The target is a polymerase beta nucleotidyltransferase domain-containing protein from Spirosoma.

Target sequence: MNAGLPNEILEQITTVFQRNEAVEQAILYGSRAMGTHRLGSDIDLAVSGSGLTFSKLLSLMSQLEDLDLLYSFDVQQLEKITNADLIDHIKRVGICIYTASERANQA

Starting binder sequence: SEKEELIRRIEEVRREYRGTPAEAVAGALDRILRTTDASLEDALELIEHLRKKHAGDRALQEVIARLRAMAEELYRRAAAQ

This is the structural model for those sequences.
């Protein structure tokens, strides 16, 4: 799962998702998903889950920031996006990097 | 709507602070308000997140306090229908 990121970075990010039960899916989009990113490009994430509140989204953002990586994160709640161009972009280029089925398989 | 008015006021802040870190802070708020159905209450939660994230930066704290005052005013106005 390349997604324009080193595997060790992807593992750290998905570990954060695993700690947050409200996150059911996470999709990478933007320049990294398209393979056009430059050094220092943001990590653009759309996260989804029926139990995901705005407060939990902010907590997730804080946990990603605490990884103290050289990357900046832009995290949005997939179900709350209203901008049509952004929705279309995610459909065209989005790469699913996490699904909660991994947690279910561990139960 | 009060959300649209908040967006307009945030744009004024962004222009005033163009080229500084404060522009980026106001930009985070602008982006979520423009691209999602985030409410004024959500904006206040994000502003509090930004206040905590930038706790050591006095200049940013002043800008964040300004953003909070704007959002609180518009939130009260919307609630007073």

All structures and effects described here come from a prediction model, not from measurement, and real binding may differ.

## Trial 1: Ile32Val and Asp42Leu

The binder's Ile32, in helix 2, and Asp42, in helix 3, both rest against the target's Phe54. The model flags this pair as probably binding far more loosely than the starting design. No reliable complex emerges. Shortening one side chain and removing the other's charge could each be responsible.

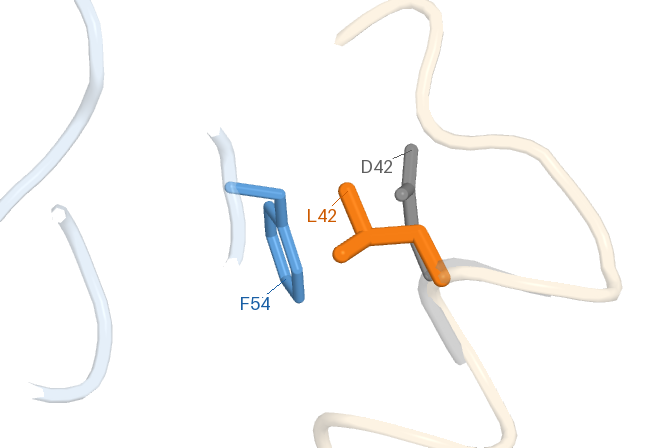
Asp42Leu near target Phe54, overlaid on the earlier pose, with the old side chain gray, the new one orange and target residues blue. Dashes in these pictures mark polar contacts in a single prediction; the description keeps to bonds found in a majority of the models.

## Trial 2: Thr36Tyr and His49Arg

The binder's loop residue Thr36 touches target Lys80 and Ile81, while His49, in helix 3, lies against target Leu58, Met61 and Ser62. Checked computationally, the pair looks like a large downgrade. The model cannot place the binder confidently. Both replacements are larger, so crowding at either site is plausible.

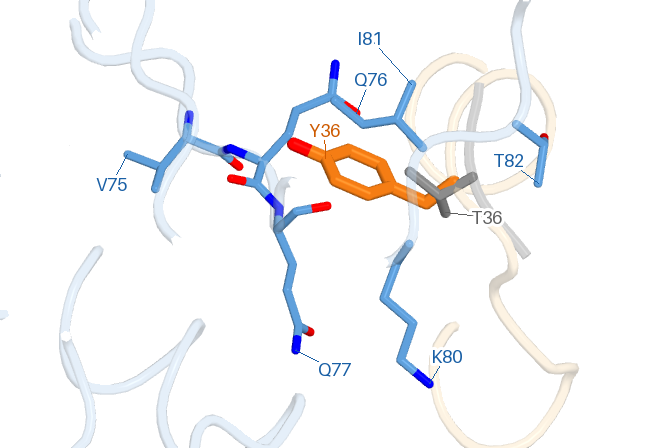
Thr36Tyr, overlaid on the earlier pose, near target Gln76, Lys80, Ile81 and Thr82.

## Trial 3: Asp42Glu

This mutation lengthens the binder's Asp42, which touches target Phe54, while keeping its charge. The variant's predicted affinity is higher than the starting design's, making it the best design so far. Glu42 still touches Phe54, so the contacts do not explain the gain. Perhaps the extra methylene fits the ring better; glutamate also generally suits helices better than aspartate.

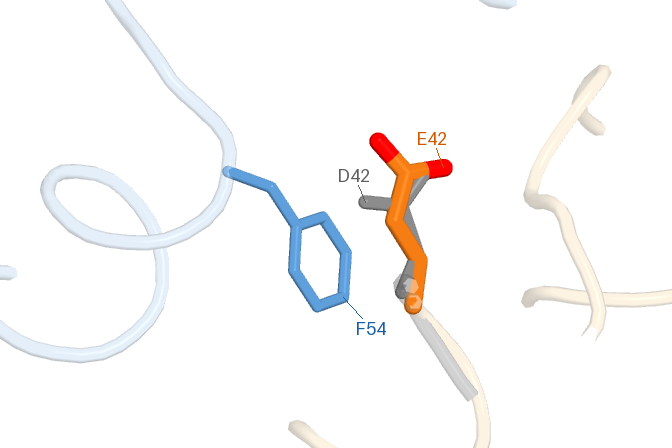
Asp42Glu beside target Phe54.

## Trial 4: Glu42Val and Leu46Ile

The binder's Glu42 and Leu46, a turn apart in helix 3, both contact target Phe54. These mutations probably leave the binder holding on much less tightly in the model, which finds no dependable pose. Both new side chains branch at the beta carbon, which may suit the helix poorly, and a charge is lost too.

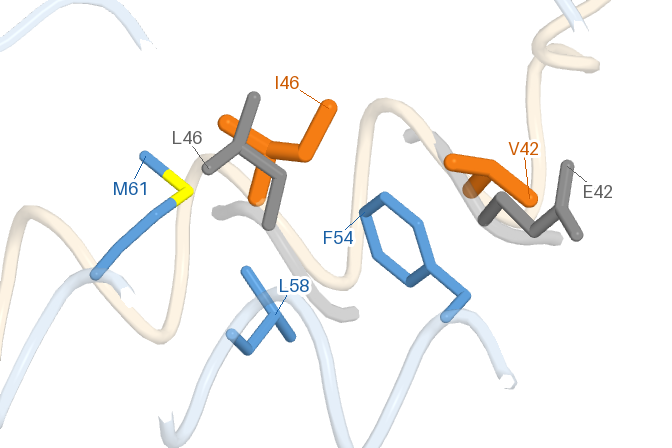
Leu46Ile and Glu42Val near target Phe54, Leu58 and Met61.

## Trial 5: Arg31Gln and Lys53Leu

The binder's Arg31, in helix 2, forms a salt bridge with target Asp74, and Lys53, in helix 3, forms one with target Glu65. The predicted binding outlook is strongly negative. Gln31 hydrogen bonds to Asp74, Leu53 leans on Glu65, and the binder's Leu46 picks up target Leu58. These contacts apparently cannot replace the salt bridges, though which loss matters more is unclear.

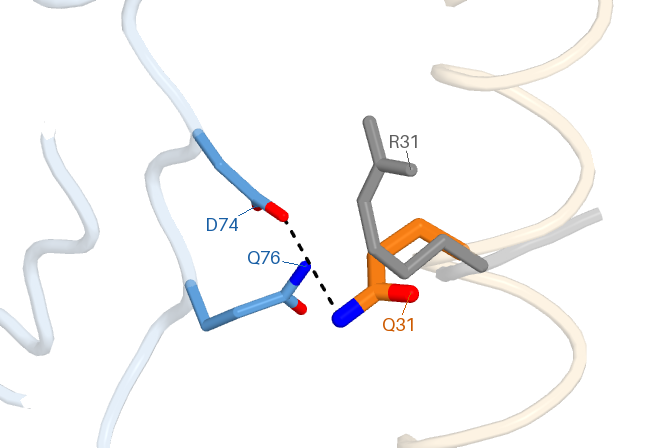
Arg31Gln near target Asp74 and Gln76.

## Trial 6: Arg31Lys

Here the binder's Arg31, partner of target Asp74, is exchanged for another positive residue. With lysine in place, predicted binding appears to match the best design so far, and the mutation is set aside. Lys31 forms salt bridges with target Asp44 and Asp74 and hydrogen bonds to Tyr29. Elsewhere, the binder's His49 gains contact with target Met61 while Leu46 loses Phe54. More contacts at one position need not improve the whole design.

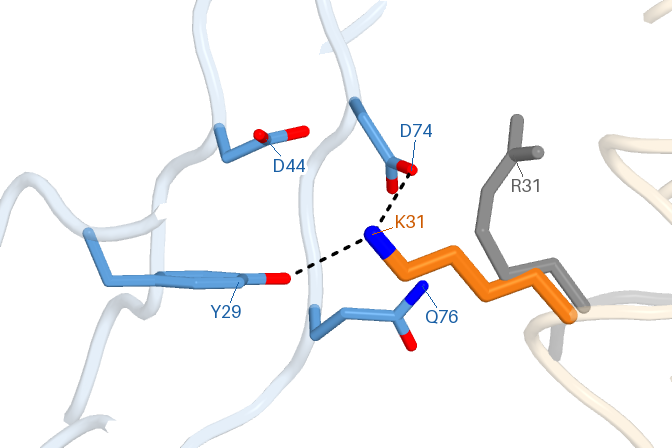
Arg31Lys among target Tyr29, Asp44, Asp74 and Gln76.

## Trial 7: Thr36Val

The binder's Thr36 sits against target Lys80 and Ile81, and valine swaps its hydroxyl for a methyl group. The prediction flags this variant as probably far looser than the best design so far. No trustworthy pose remains. Since the shape hardly changes, the hydroxyl probably matters, perhaps by steadying the binder's loop.

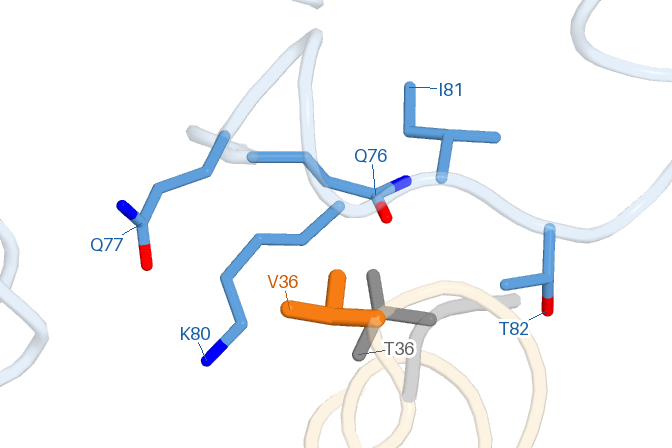
Thr36Val near target Gln76, Lys80, Ile81 and Thr82.

## Trial 8: Glu42Tyr

An aromatic ring replaces the binder's Glu42 next to target Phe54. Checked in silico, this looks like a major step down, and the binder's placement becomes uncertain. Pairing aromatic rings can be favorable, but tyrosine may be too bulky here, or the negative charge may be needed.

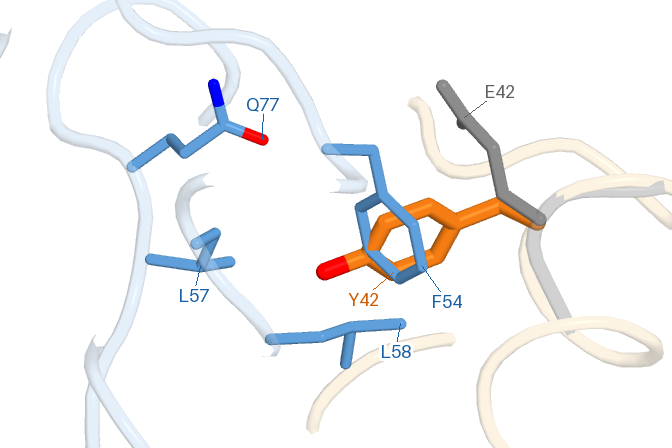
Glu42Tyr, overlaid on the earlier pose, near target Phe54, Leu57, Leu58 and Gln77.

## Trial 9: Arg31Asn and Glu42Val

The binder's Arg31 pairs with target Asp74, and Glu42 touches target Phe54. The variant's computed affinity seems far lower than that of the best design so far. No convincing complex forms. Both positions become shorter and neutral, so their effects cannot be separated.

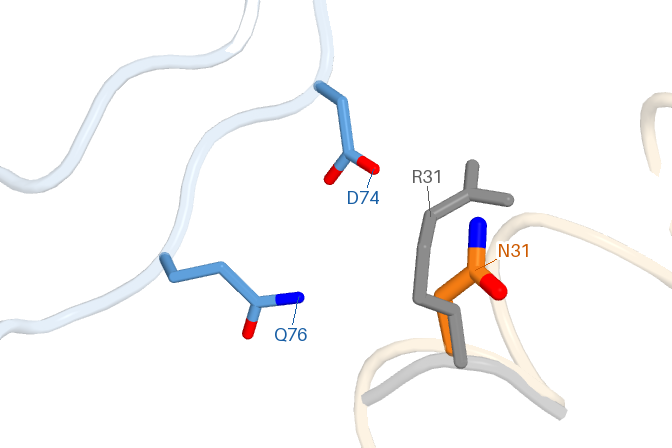
Arg31Asn near target Asp74 and Gln76.

## Trial 10: Arg31Gln and Leu46Val

These mutations alter the binder's Arg31, which pairs with target Asp74, and Leu46, on its Phe54-facing side. Together they probably leave binding much weaker, according to the model, which settles on no pose. Losing the positive charge is a suspect, as in trial 5, but the smaller valine may contribute.

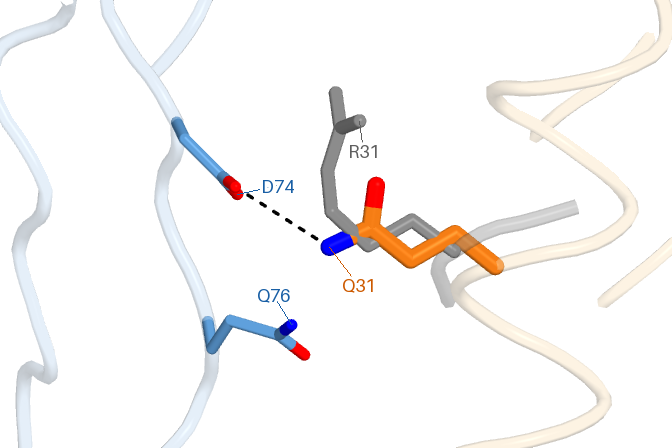
Arg31Gln beside target Asp74 and Gln76.

## Trial 11: Arg34Leu

The binder's Arg34, in helix 2, only grazes target Asn83. The computed binding outlook is likely neutral, and the mutation is not kept. Leu34 makes the same glancing contact, suggesting that this position contributes little to the interface.

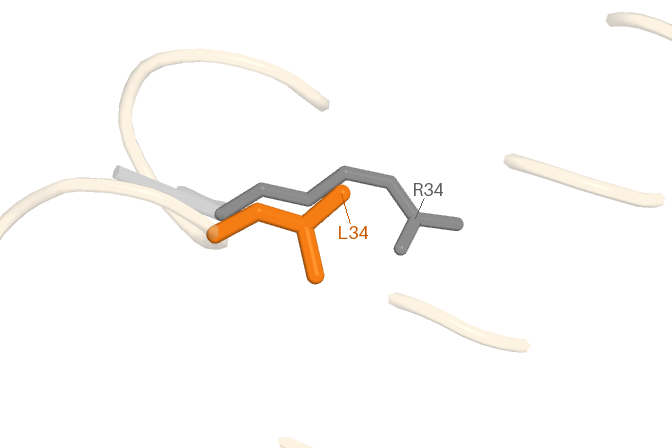
Arg34Leu, with no target residue close enough to draw.

## Trial 12: Arg31Lys and Glu45Ala

The binder's Arg31 pairs with target Asp74, and Glu45, in helix 3, touches target Phe54. With both mutations in place, the binder is predicted to outbind the best design so far, and both are carried forward. Lys31 again reaches target Tyr29, Asp44 and Asp74, and Ala45 still touches Phe54. The binder's His49 gains contact with target Met61 and a hydrogen bond to Glu65.

Because Arg31Lys alone was neutral, Glu45Ala probably makes the difference, at least alongside lysine. Alanine favors helices and may sit more comfortably against the ring than a charged side chain.

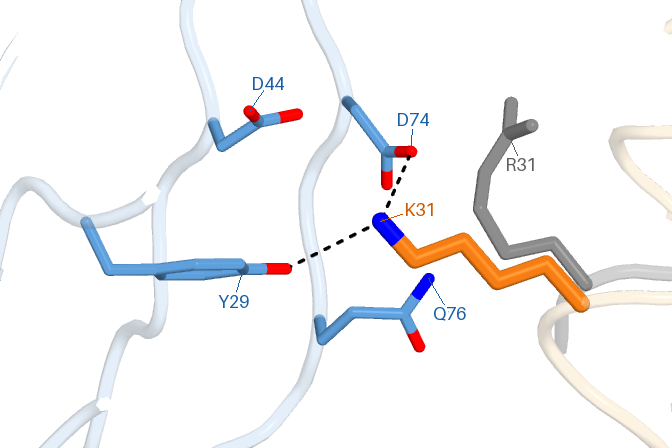
Arg31Lys with target Tyr29, Asp44, Asp74 and Gln76.

## Trial 13: Lys31Val

The binder's Lys31 engages target Tyr29, Asp44 and Asp74. The model flags valine here as probably looser than the best design so far. Val31 merely brushes target Gln76, and although the binder's Thr35 gains a hydrogen bond to Gln76, Ile32 loses Phe54. A short, nonpolar side chain presumably has little to offer the acidic patch.

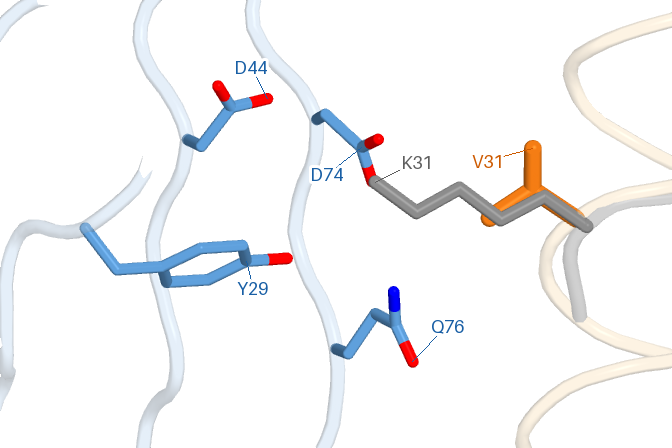
Lys31Val near target Tyr29, Asp44, Asp74 and Gln76.

## Trial 14: Glu42Trp

In the best design so far, the binder's Glu42 touches target Phe54 and also forms a salt bridge with Lys80. Checked by prediction, tryptophan looks like a severe downgrade, with no credible pose. Like tyrosine, it adds bulk and removes the charge. Every variant with an uncharged residue here has fared badly, suggesting that the acid matters.

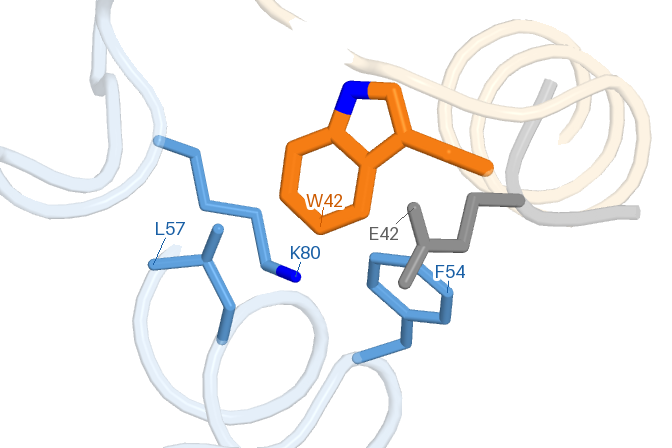
Glu42Trp near target Phe54, Leu57 and Lys80.

## Trial 15: Ile32Leu and Thr36Val

The binder's Ile32 contacts target Phe54, and Thr36 contacts target Lys80 and Ile81. The variant's modelled affinity is seemingly much lower than that of the best design so far. Leu32 keeps Phe54, but Val36 loses Ile81, and the binder's Asp37 no longer nestles against Lys80. Thr36Val was damaging alone, so a disturbed loop could account for this without implicating Ile32Leu.

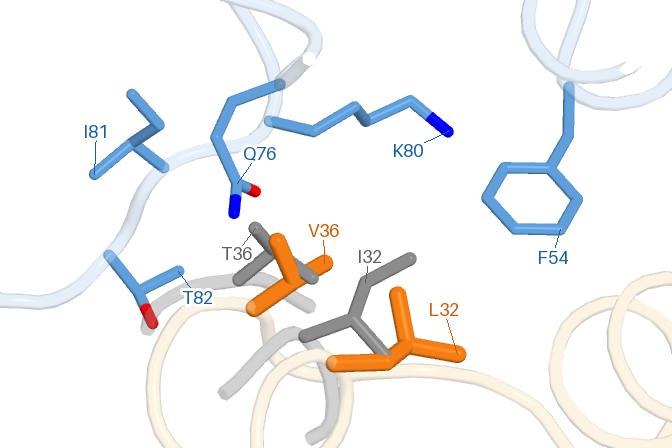
Thr36Val and Ile32Leu near target Phe54, Lys80, Ile81 and Thr82.

## Trial 16: Thr35Val

The binder's Thr35, in helix 2, touches target Asn83 and Leu86, and its backbone hydrogen bonds to Thr82 and Asn83. Valine probably leaves the binder gripping more tightly, the model indicates, and is carried forward. The contacts are unchanged, so they offer no direct explanation. Backbone bonds need no hydroxyl, and a methyl group may be a better neighbor for Leu86. The same swap thus has opposite predicted effects at positions 35 and 36.

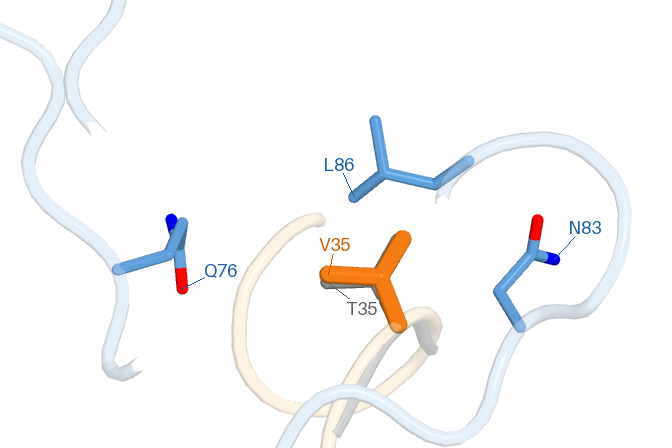
Thr35Val near target Gln76, Asn83 and Leu86.

## Trial 17: Lys31His

The binder's Lys31 now hydrogen bonds to target Tyr29 and pairs with Asp74. With histidine, the modelled binding outlook is sharply negative, and the pose becomes unreliable. Histidine is shorter, stiffer and mostly uncharged at neutral pH, so it probably cannot do lysine's job.

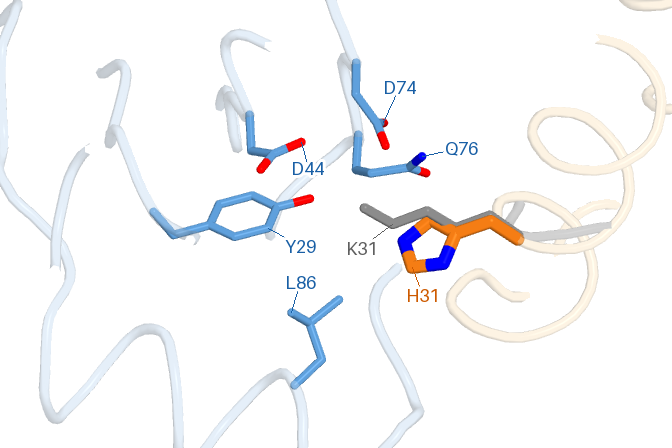
Lys31His, overlaid on the earlier pose, near target Tyr29, Asp44 and Asp74.

## Trial 18: Lys31Glu and Arg34Leu

The binder's Lys31 engages target Tyr29 and Asp74, while Arg34 skims target Asn83. With these mutations in place, predicted binding appears to fall short of the best design so far. Glu31 puts a negative charge close to Asp74, and Leu34 has no consistent target contact. Arg34Leu was neutral earlier, so charge reversal is the likelier cause.

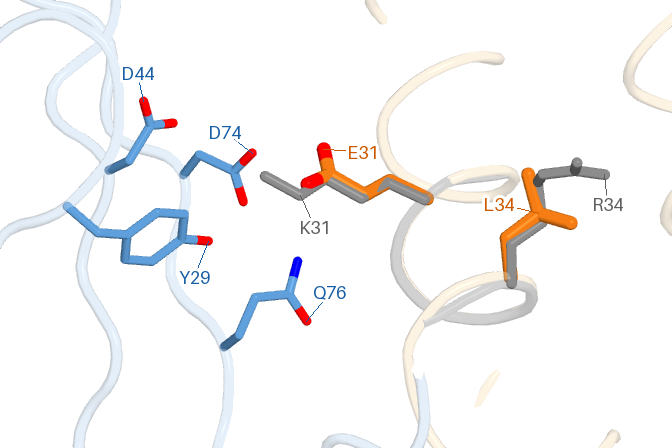
Lys31Glu and Arg34Leu, with target Tyr29, Asp44, Asp74 and Gln76.

## What this target wants from a binder

The best design overall comes from trial 16 and carries Arg31Lys, Thr35Val, Asp42Glu and Glu45Ala. It is predicted to bind far better than the starting design, with a confidently modelled interface.

Final binder sequence: SEKEELIRRIEEVRREYRGTPAEAVAGALDKILRVTDASLEEALALIEHLRKKHAGDRALQEVIARLRAMAEELYRRAAAQ

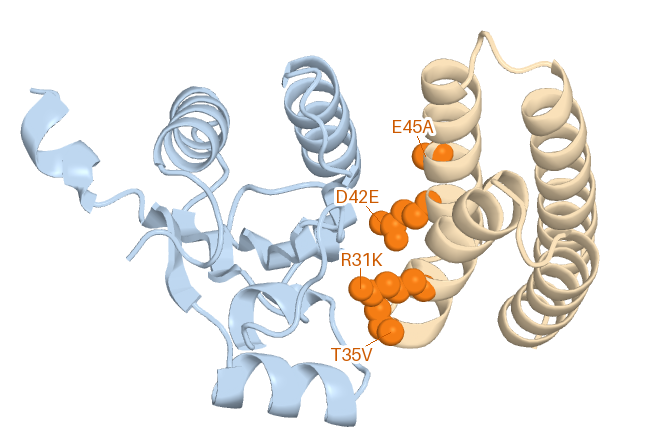
The final complex, with the target pale blue, the binder pale orange and the side chains that differ from the start as orange spheres.

The predictions favor a long, positive side chain at binder position 31, facing target Asp74. Around target Phe54, they favor glutamate at 42, which can also reach Lys80, and alanine at 45, with Ile32 retained. Along the target's loop from Lys80 to Asn83, they favor valine at binder position 35 and threonine at 36, while the backbones of Val35 and Asp37 supply hydrogen bonds.

The binder's His49 covers target Leu58, Met61 and Ser62, and both it and Lys53 engage Glu65. Keeping these, along with Ile32 and Leu46, is prudent, although each was changed only in combination. Binder position 34 seems tolerant.

The predictions argue against neutral or negative residues at binder position 31, aromatic or other uncharged residues at 42, and losing threonine at 36. They reward small adjustments that preserve the salt bridges and backbone hydrogen bonds.